# Shaping a minibinder for a beta-hydroxyacyl-ACP dehydratase

The target is a beta-hydroxyacyl-ACP dehydratase from Hyphomicrobiales, possibly just one domain of it. Its binding site spans helices, strands and loops, and mixes hydrophobic side chains with polar ones.

Target sequence: MRLEYFQMLDGIERLDTAGSICAIASVPAASSVFEGHFPGHPIVPGVLLLETMAQASGYMLLALDGFRRMPFFAKATEVNFRSFVRPGDRLSIEAERVHDGSGYVVTRGTIRRGGARVCDAQMMFRLVAFPSPELERHVRSEGVRLSFLSPAEASDG

Starting binder, 84 residues in four helices: SSPMEEFINKTVSALFFVKQLASMLNSGEKEEVVRNILLNHYSKKEDAEELEIYIEILKRTFPNTELSRKVTKIIEELVKELKS

Structure prediction before any mutation:
Amino acid sequence: MRLEYFQMLDGIERLDTAGSICAIASVPAASSVFEGHFPGHPIVPGVLLLETMAQASGYMLLALDGFRRMPFFAKATEVNFRSFVRPGDRLSIEAERVHDGSGYVVTRGTIRRGGARVCDAQMMFRLVAFPSPELERHVRSEGVRLSFLSPAEASDG
Amino acid sequence: SSPMEEFINKTVSALFFVKQLASMLNSGEKEEVVRNILLNHYSKKEDAEELEIYIEILKRTFPNTELSRKVTKIIEELVKELKS
């Protein structure tokens, strides 16, 4: 996680075109995020764990759609926080597509630490046209950085 | 839905959208381009209230960096424009 850049994911380990992704993240040892949450007991806020699963879902949905449309987060349901996540934790983030509707998609996300589930949620995204060609090019280049989109696919915008 | 669910959903919606704009600025994209993307997505006067919530979330959730200040500044300028 690079919280100063709003980047929750460190990389993509696996992307299955049938509709699943496995990503990784390491929680930083220090951040101003932990100063207020909580003094003497640093814990990753639950909304940042949801954002982490949402970013993994977003990259999966972009890849499955051939970067034709951009996913926008609509809501989360069935949100479960099972154990605390702390500085230095190494996380695996799994997401799967569970429903493909007309202009929307539902995913299920899970974060694990050492094989144990620390949180999970169902999330809904709207798929819409990219608001600009600049954003589309940027999103494709981010796919290359995370090592799941080739340079040729990144330029196909 | 409960007030907690509404807060969570608004927060993640804000973080998910703003992350893309911040990432563009960090890659060297012009502030004008990022502002125009915001204008295409947030163009109504009532959108100003949603954008003010985004500013609050940014300040509470992420480190106060040059990047977060750039994103916040762009959103603040749009709020002023929408209210004028």

Every structure and binding outcome here is computed, not measured. Each variant changes the binder and is compared with the baseline, the best design so far.

## 1. Position 23

Problem: Does binding get better or worse with leucine in place of Ser23?

Solution: Much worse, the prediction says. Ser23, on the first helix, hydrogen-bonds to target His138. Leucine's side chain cannot, which may explain why no reliable pose emerges.

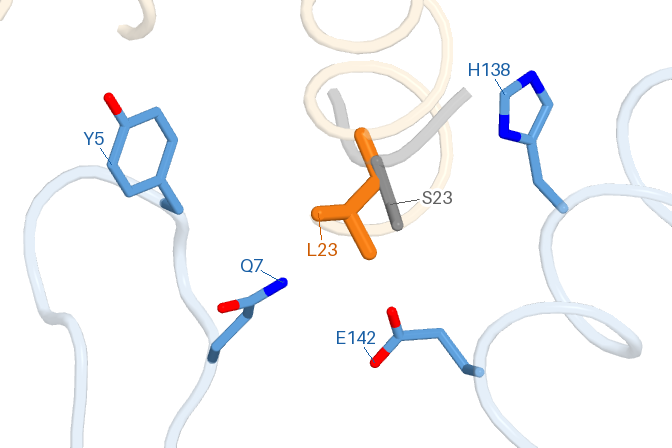
Leucine in place of Ser23 near His138, with the old side chain gray, the new orange and target residues blue. Here and below, any dashes link polar atoms that lie close in one sampled model; the text follows the consensus of the predictions, so the two can differ.

## 2. Position 12

Problem: Keep or cut asparagine in place of Val12?

Solution: Cut; predicted binding falls sharply. Val12 rests against target Leu50 and Phe73. A polar amide probably suits this greasy patch poorly, and the binder's placement becomes uncertain.

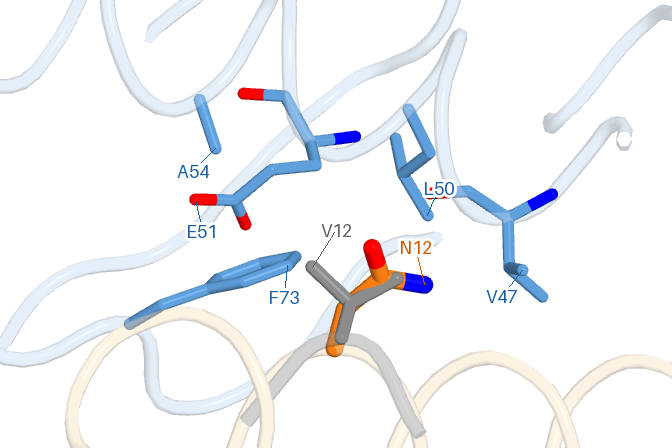
Asparagine in place of Val12, near target Leu50 and Phe73.

## 3. Position 37

Problem: Will phenylalanine in place of Ile37 bind worse?

Solution: Yes, far worse in the model. This second-helix position trades target Ser132 for Met70 and Pro131, while binder Lys19 loses its hydrogen bond to target Tyr59. Contacts come and go elsewhere too, without clearly explaining the drop.

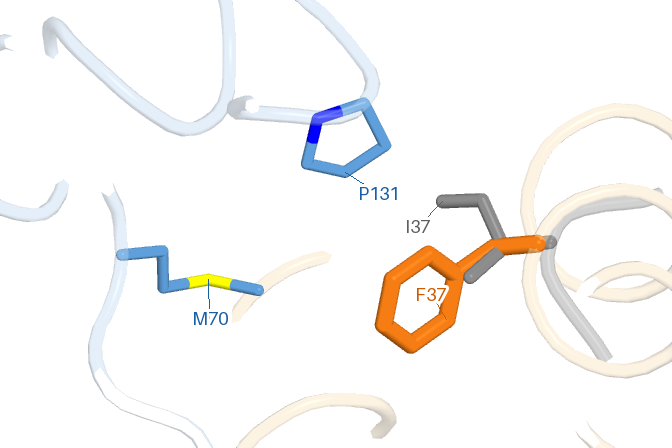
Phenylalanine in place of Ile37, with target Met70 and Pro131.

## 4. Position 40

Problem: Better or worse with glutamine in place of Asn40?

Solution: Most likely neither, by prediction. Asn40 only grazes target Pro131. The longer glutamine hydrogen-bonds to that backbone, to no evident benefit, so the baseline stays.

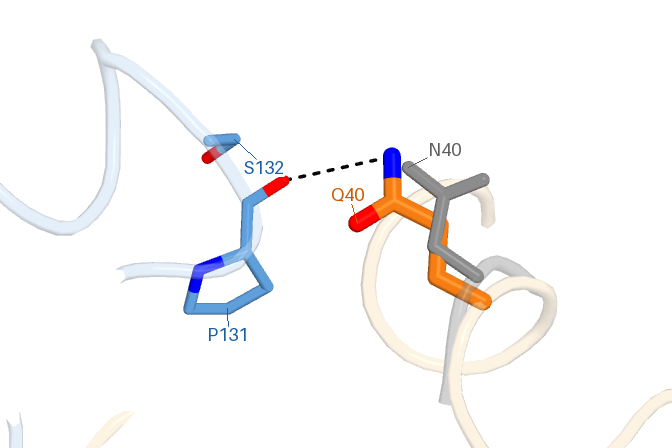
Glutamine in place of Asn40, beside target Pro131 and Ser132.

## 5. Position 16

Problem: What's the call on lysine in place of Phe16?

Solution: Cut; modelled binding is far weaker. Phe16 nestles among target Ala54, Phe73 and Phe125, and its backbone hydrogen-bonds to target Glu51. Burying a charge there is probably costly, and no dependable pose remains.

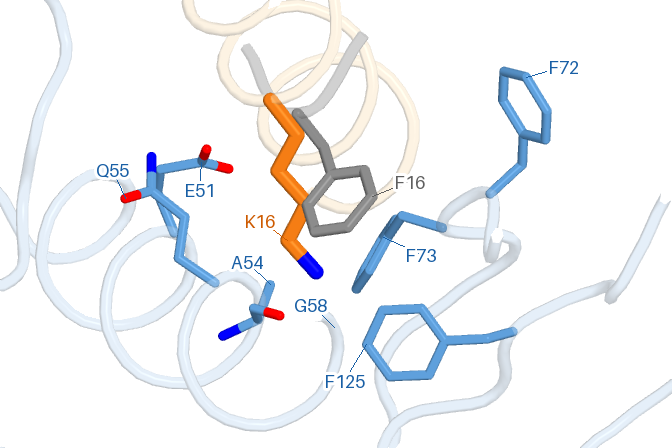
Lysine in place of Phe16, overlaid on the earlier pose near target Ala54, Phe73 and Phe125.

## 6. Positions 15, 19 and 62

Problem: Will tryptophan in place of Leu15, arginine in place of Lys19 and tyrosine in place of Phe62 bind worse?

Solution: Yes, predicted to be much worse, with no settled pose. The originals touch the target at Glu51, at Phe6, Gln55 and Tyr59, and at Phe6 and Leu48, respectively. Every replacement is larger, so crowding is plausible.

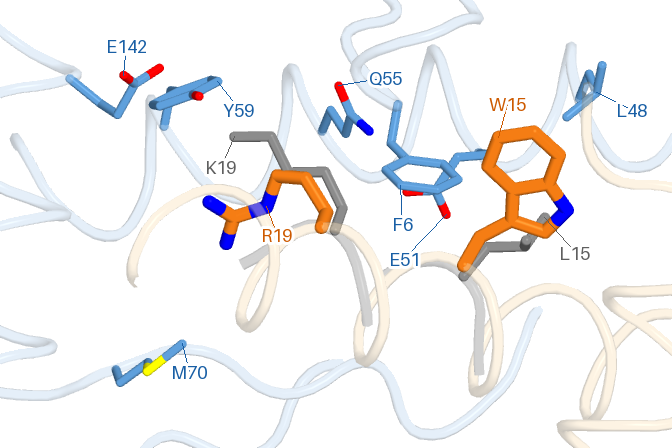
Tryptophan in place of Leu15 and arginine in place of Lys19, overlaid near target Phe6, Glu51 and Tyr59.

## 7. Position 15

Problem: Does isoleucine in place of Leu15 help or hurt?

Solution: It is expected to hurt. Isoleucine keeps target Glu51 and adds Phe6, but binder Ala22, Asn26 and Thr61 lose contacts. Branching close to the backbone may nudge the helix.

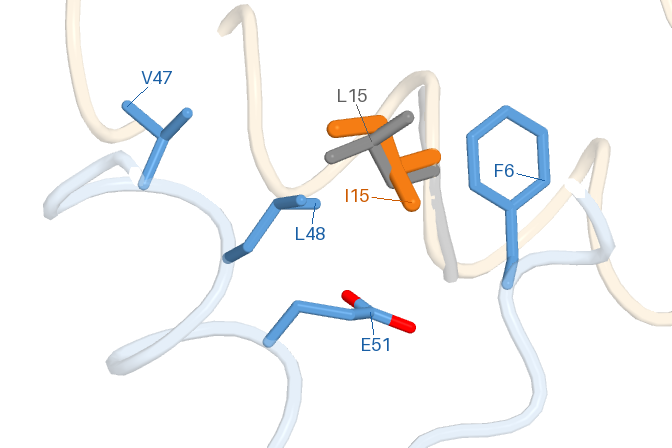
Isoleucine in place of Leu15, with target Phe6 and Glu51.

## 8. Position 41

Problem: Keep or cut tyrosine in place of His41?

Solution: Keep; predicted binding improves. His41, on the second helix, scarcely reaches target Phe72. Tyrosine lies against both Phe72 and Pro131, natural partners for its larger ring. Binder Ser13 and Asn40 also gain hydrogen bonds to the target's backbone. Tyr41 joins the baseline.

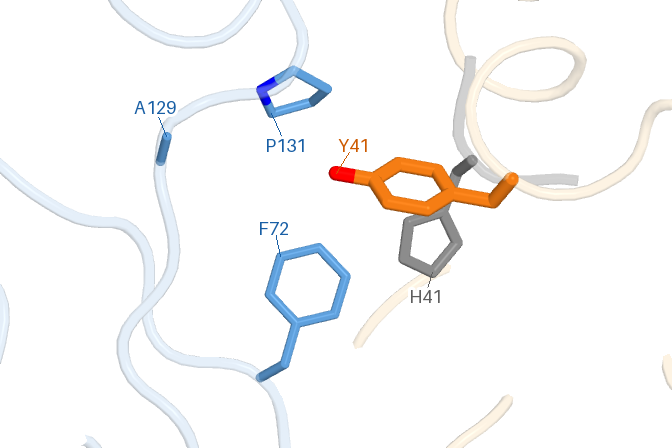
Tyrosine in place of His41, with target Phe72 and Pro131.

## 9. Positions 8, 16 and 27

Problem: Will threonine in place of Ile8, leucine in place of Phe16 and threonine in place of Ser27 bind worse?

Solution: Yes, the computed loss is large. The binder docks differently, and neither threonine keeps its predecessor's faint contact. Leu16 touches only target Leu50 and Phe73, perhaps underfilling the ring's pocket.

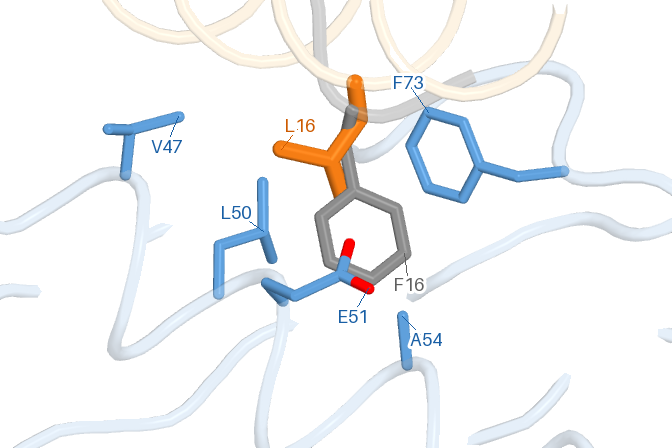
Leucine in place of Phe16, with target Leu50 and Phe73.

## 10. Positions 16, 40 and 63

Problem: Better or worse with leucine in place of Phe16, tryptophan in place of Asn40 and asparagine in place of Pro63?

Solution: Far worse, by prediction, and the pose is unresolved. In the baseline, Asn40 hydrogen-bonds to target Pro131 and the loop residue Pro63 meets target Ser32. Losing Phe16 is suspect again, though not isolated.

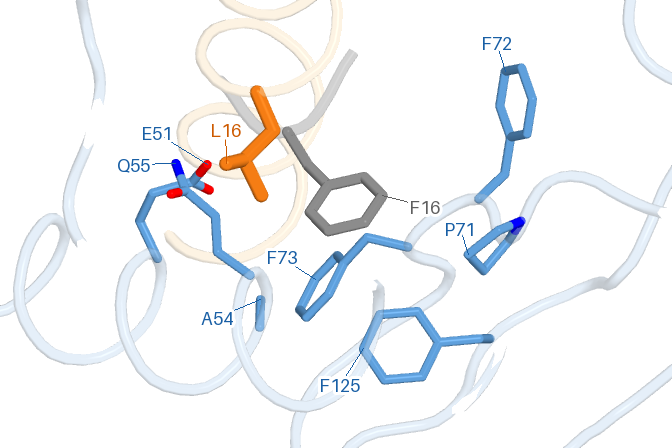
Leucine in place of Phe16, overlaid near target Phe72, Phe73 and Phe125.

## 11. Positions 15, 24 and 33

Problem: What's the call on methionine in place of Leu15, phenylalanine in place of Met24 and isoleucine in place of Val33?

Solution: Cut; expected binding plunges, leaving no trustworthy pose. Met24 fits against target Glu134, Leu135 and His138, with binder Val33 also on Glu134. A rigid ring may fit badly there, but any of the changes could be responsible.

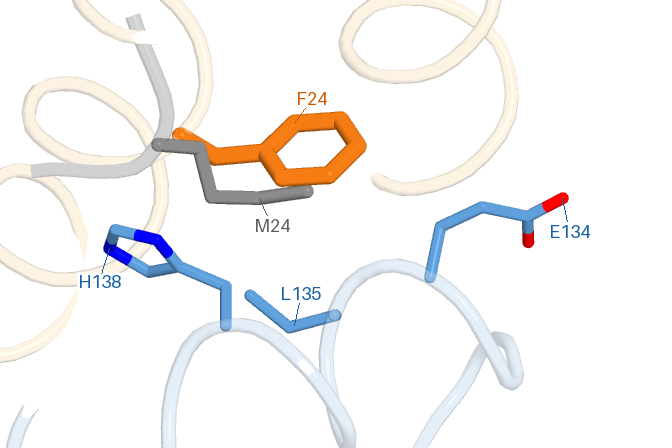
Phenylalanine in place of Met24, near target Glu134, Leu135 and His138.

## 12. Position 17

Problem: Will tryptophan in place of Phe17 bind worse?

Solution: Yes, far worse in the model. Both rings contact target Phe72, but neighbouring Phe16 loses its hold on target Glu51 and Ala54. The extra bulk seems to unseat the first helix.

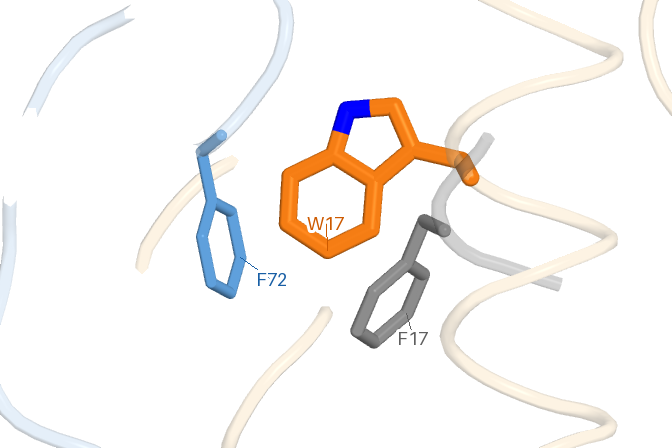
Tryptophan in place of Phe17, beside target Phe72.

## 13. Position 80

Problem: Does glutamate in place of Lys80 help or hurt?

Solution: It is predicted to hurt. Neither residue makes lasting target contact from the fourth helix. Binder Ser13 and Pro63 lose hydrogen bonds to the target, but the contacts don't reveal why.

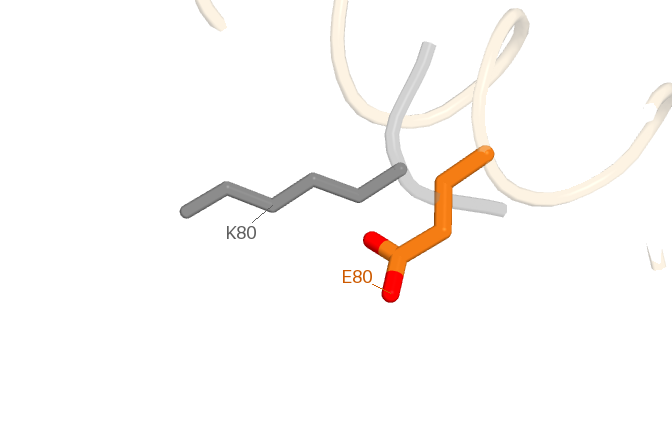
Glutamate in place of Lys80, with no target residue close enough to draw.

## 14. Positions 8, 15 and 40

Problem: Keep or cut threonine in place of Ile8, glutamate in place of Leu15 and glutamine in place of Asn40?

Solution: Cut; computed binding drops steeply, and no convincing pose appears. Gln40 alone was neutral on the earlier baseline. Leu15 lies against target Glu51, so repulsion between two glutamates is a plausible cause.

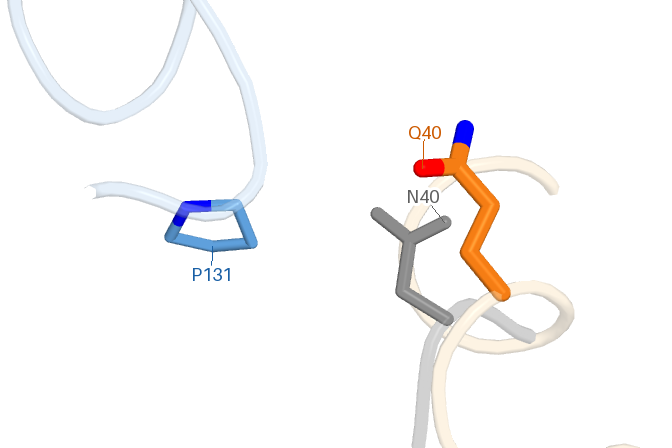
Glutamine in place of Asn40, overlaid near target Pro131.

## 15. Positions 19, 37 and 58

Problem: Will alanine in place of Lys19, phenylalanine in place of Ile37 and isoleucine in place of Leu58 bind worse?

Solution: No, better, according to the prediction. Ile37 had only brushed the target, whereas Phe37 settles against its nonpolar Met70, Phe72, Pro131 and Leu135. Ala19 gives up the hydrogen bond to target Tyr59, and Ile58, on the third helix, keeps target Phe6.

Phe37 alone fared badly in variant 3, so its value may depend on Tyr41 or its two companions. All three changes enter the baseline, with no credit assignable to one.

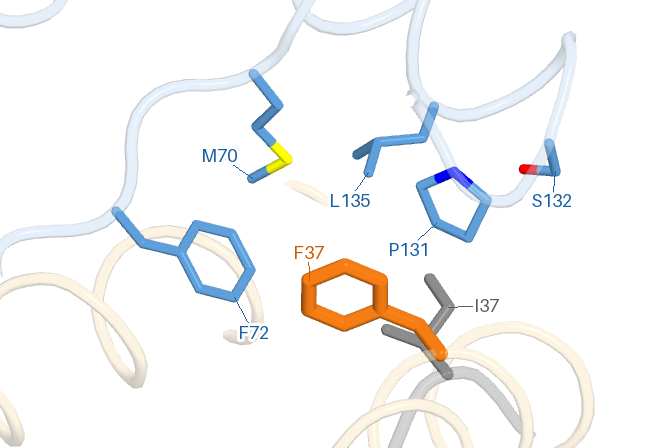
Phenylalanine in place of Ile37, among target Met70, Phe72, Pro131 and Leu135.

## 16. Position 68

Problem: Better or worse with leucine in place of Ser68?

Solution: Much worse, as modelled. Little Ser68 sits against target Phe6, as do several other binder residues. Leucine may simply lack room, and the pose becomes unreliable.

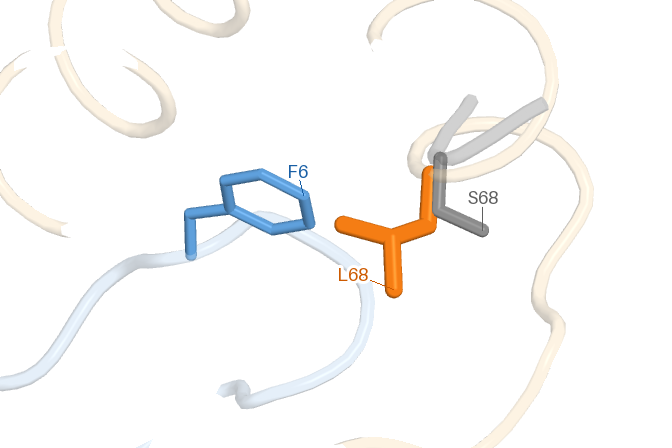
Leucine in place of Ser68, overlaid near target Phe6.

## 17. Positions 16, 26 and 65

Problem: What's the call on methionine in place of Phe16, tyrosine in place of Asn26 and lysine in place of Thr65?

Solution: Cut; predicted binding is far poorer. The pose shifts, and Met16 loses target Ala54, Phe72 and Phe125, suggesting a flexible chain cannot replace the ring. Tyr26 retains target Tyr5, while position 65 lets go of target Glu4.

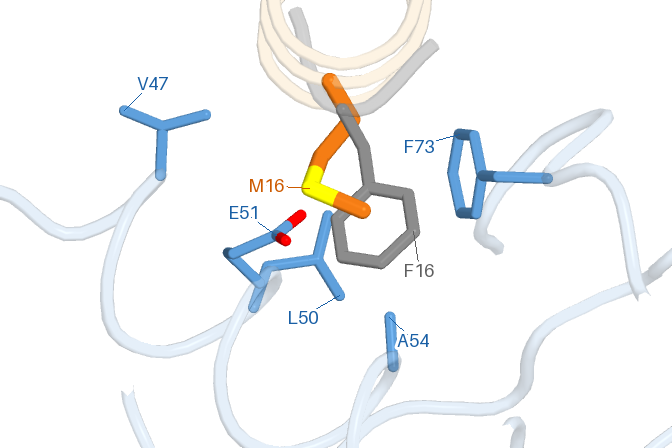
Methionine in place of Phe16, with target Val47, Leu50 and Phe73.

## 18. Positions 11, 17 and 23

Problem: Will tyrosine in place of Thr11, leucine in place of Phe17 and arginine in place of Ser23 bind worse?

Solution: Yes, the expected loss is large. The three positions still touch target Val47, Phe72 and His138, respectively, and Arg23 adds Glu142. Binder Gln20 loses target Leu135, but that hardly explains the decline.

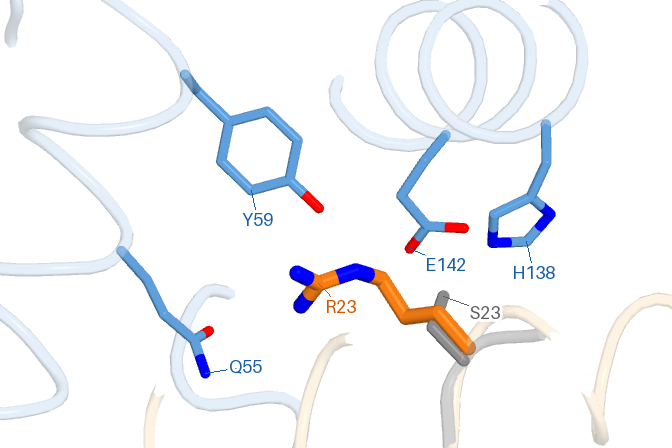
Arginine in place of Ser23, with target His138 and Glu142.

## What this target wants

The best design is variant 15, carrying Ala19, Phe37, Tyr41 and Ile58. It is predicted to bind far better than the start, with a confidently modelled interface.

Final sequence: SSPMEEFINKTVSALFFVAQLASMLNSGEKEEVVRNFLLNYYSKKEDAEELEIYIEIIKRTFPNTELSRKVTKIIEELVKELKS

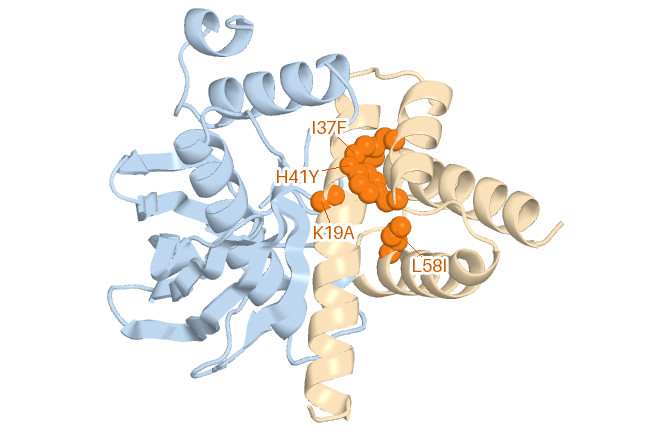
The final complex, with the target pale blue, the binder pale orange and changed side chains as orange spheres.

The predictions favor a first helix anchored by hydrophobic residues: Val12 against target Leu50 and Phe73, Leu15 against Val47 and Glu51, Phe16 among Ala54, Phe73 and Phe125, and Phe17 on Phe72. Farther along, they favor a small hydrogen-bonding serine at binder position 23, facing target His138.

On the second helix, they favor aromatic rings near target Phe72 and Pro131: Tyr41, plus Phe37 when accompanied by Tyr41, Ala19 and Ile58. Around target Phe6, binder Ile58, Phe62 and a compact Ser68 complete the interface.

They disfavor polarity at binder position 12, extra bulk at 17 or 68, and charge reversal at 80. Every variant replacing Leu15 or Phe16 is predicted to bind worse, so both are best left alone.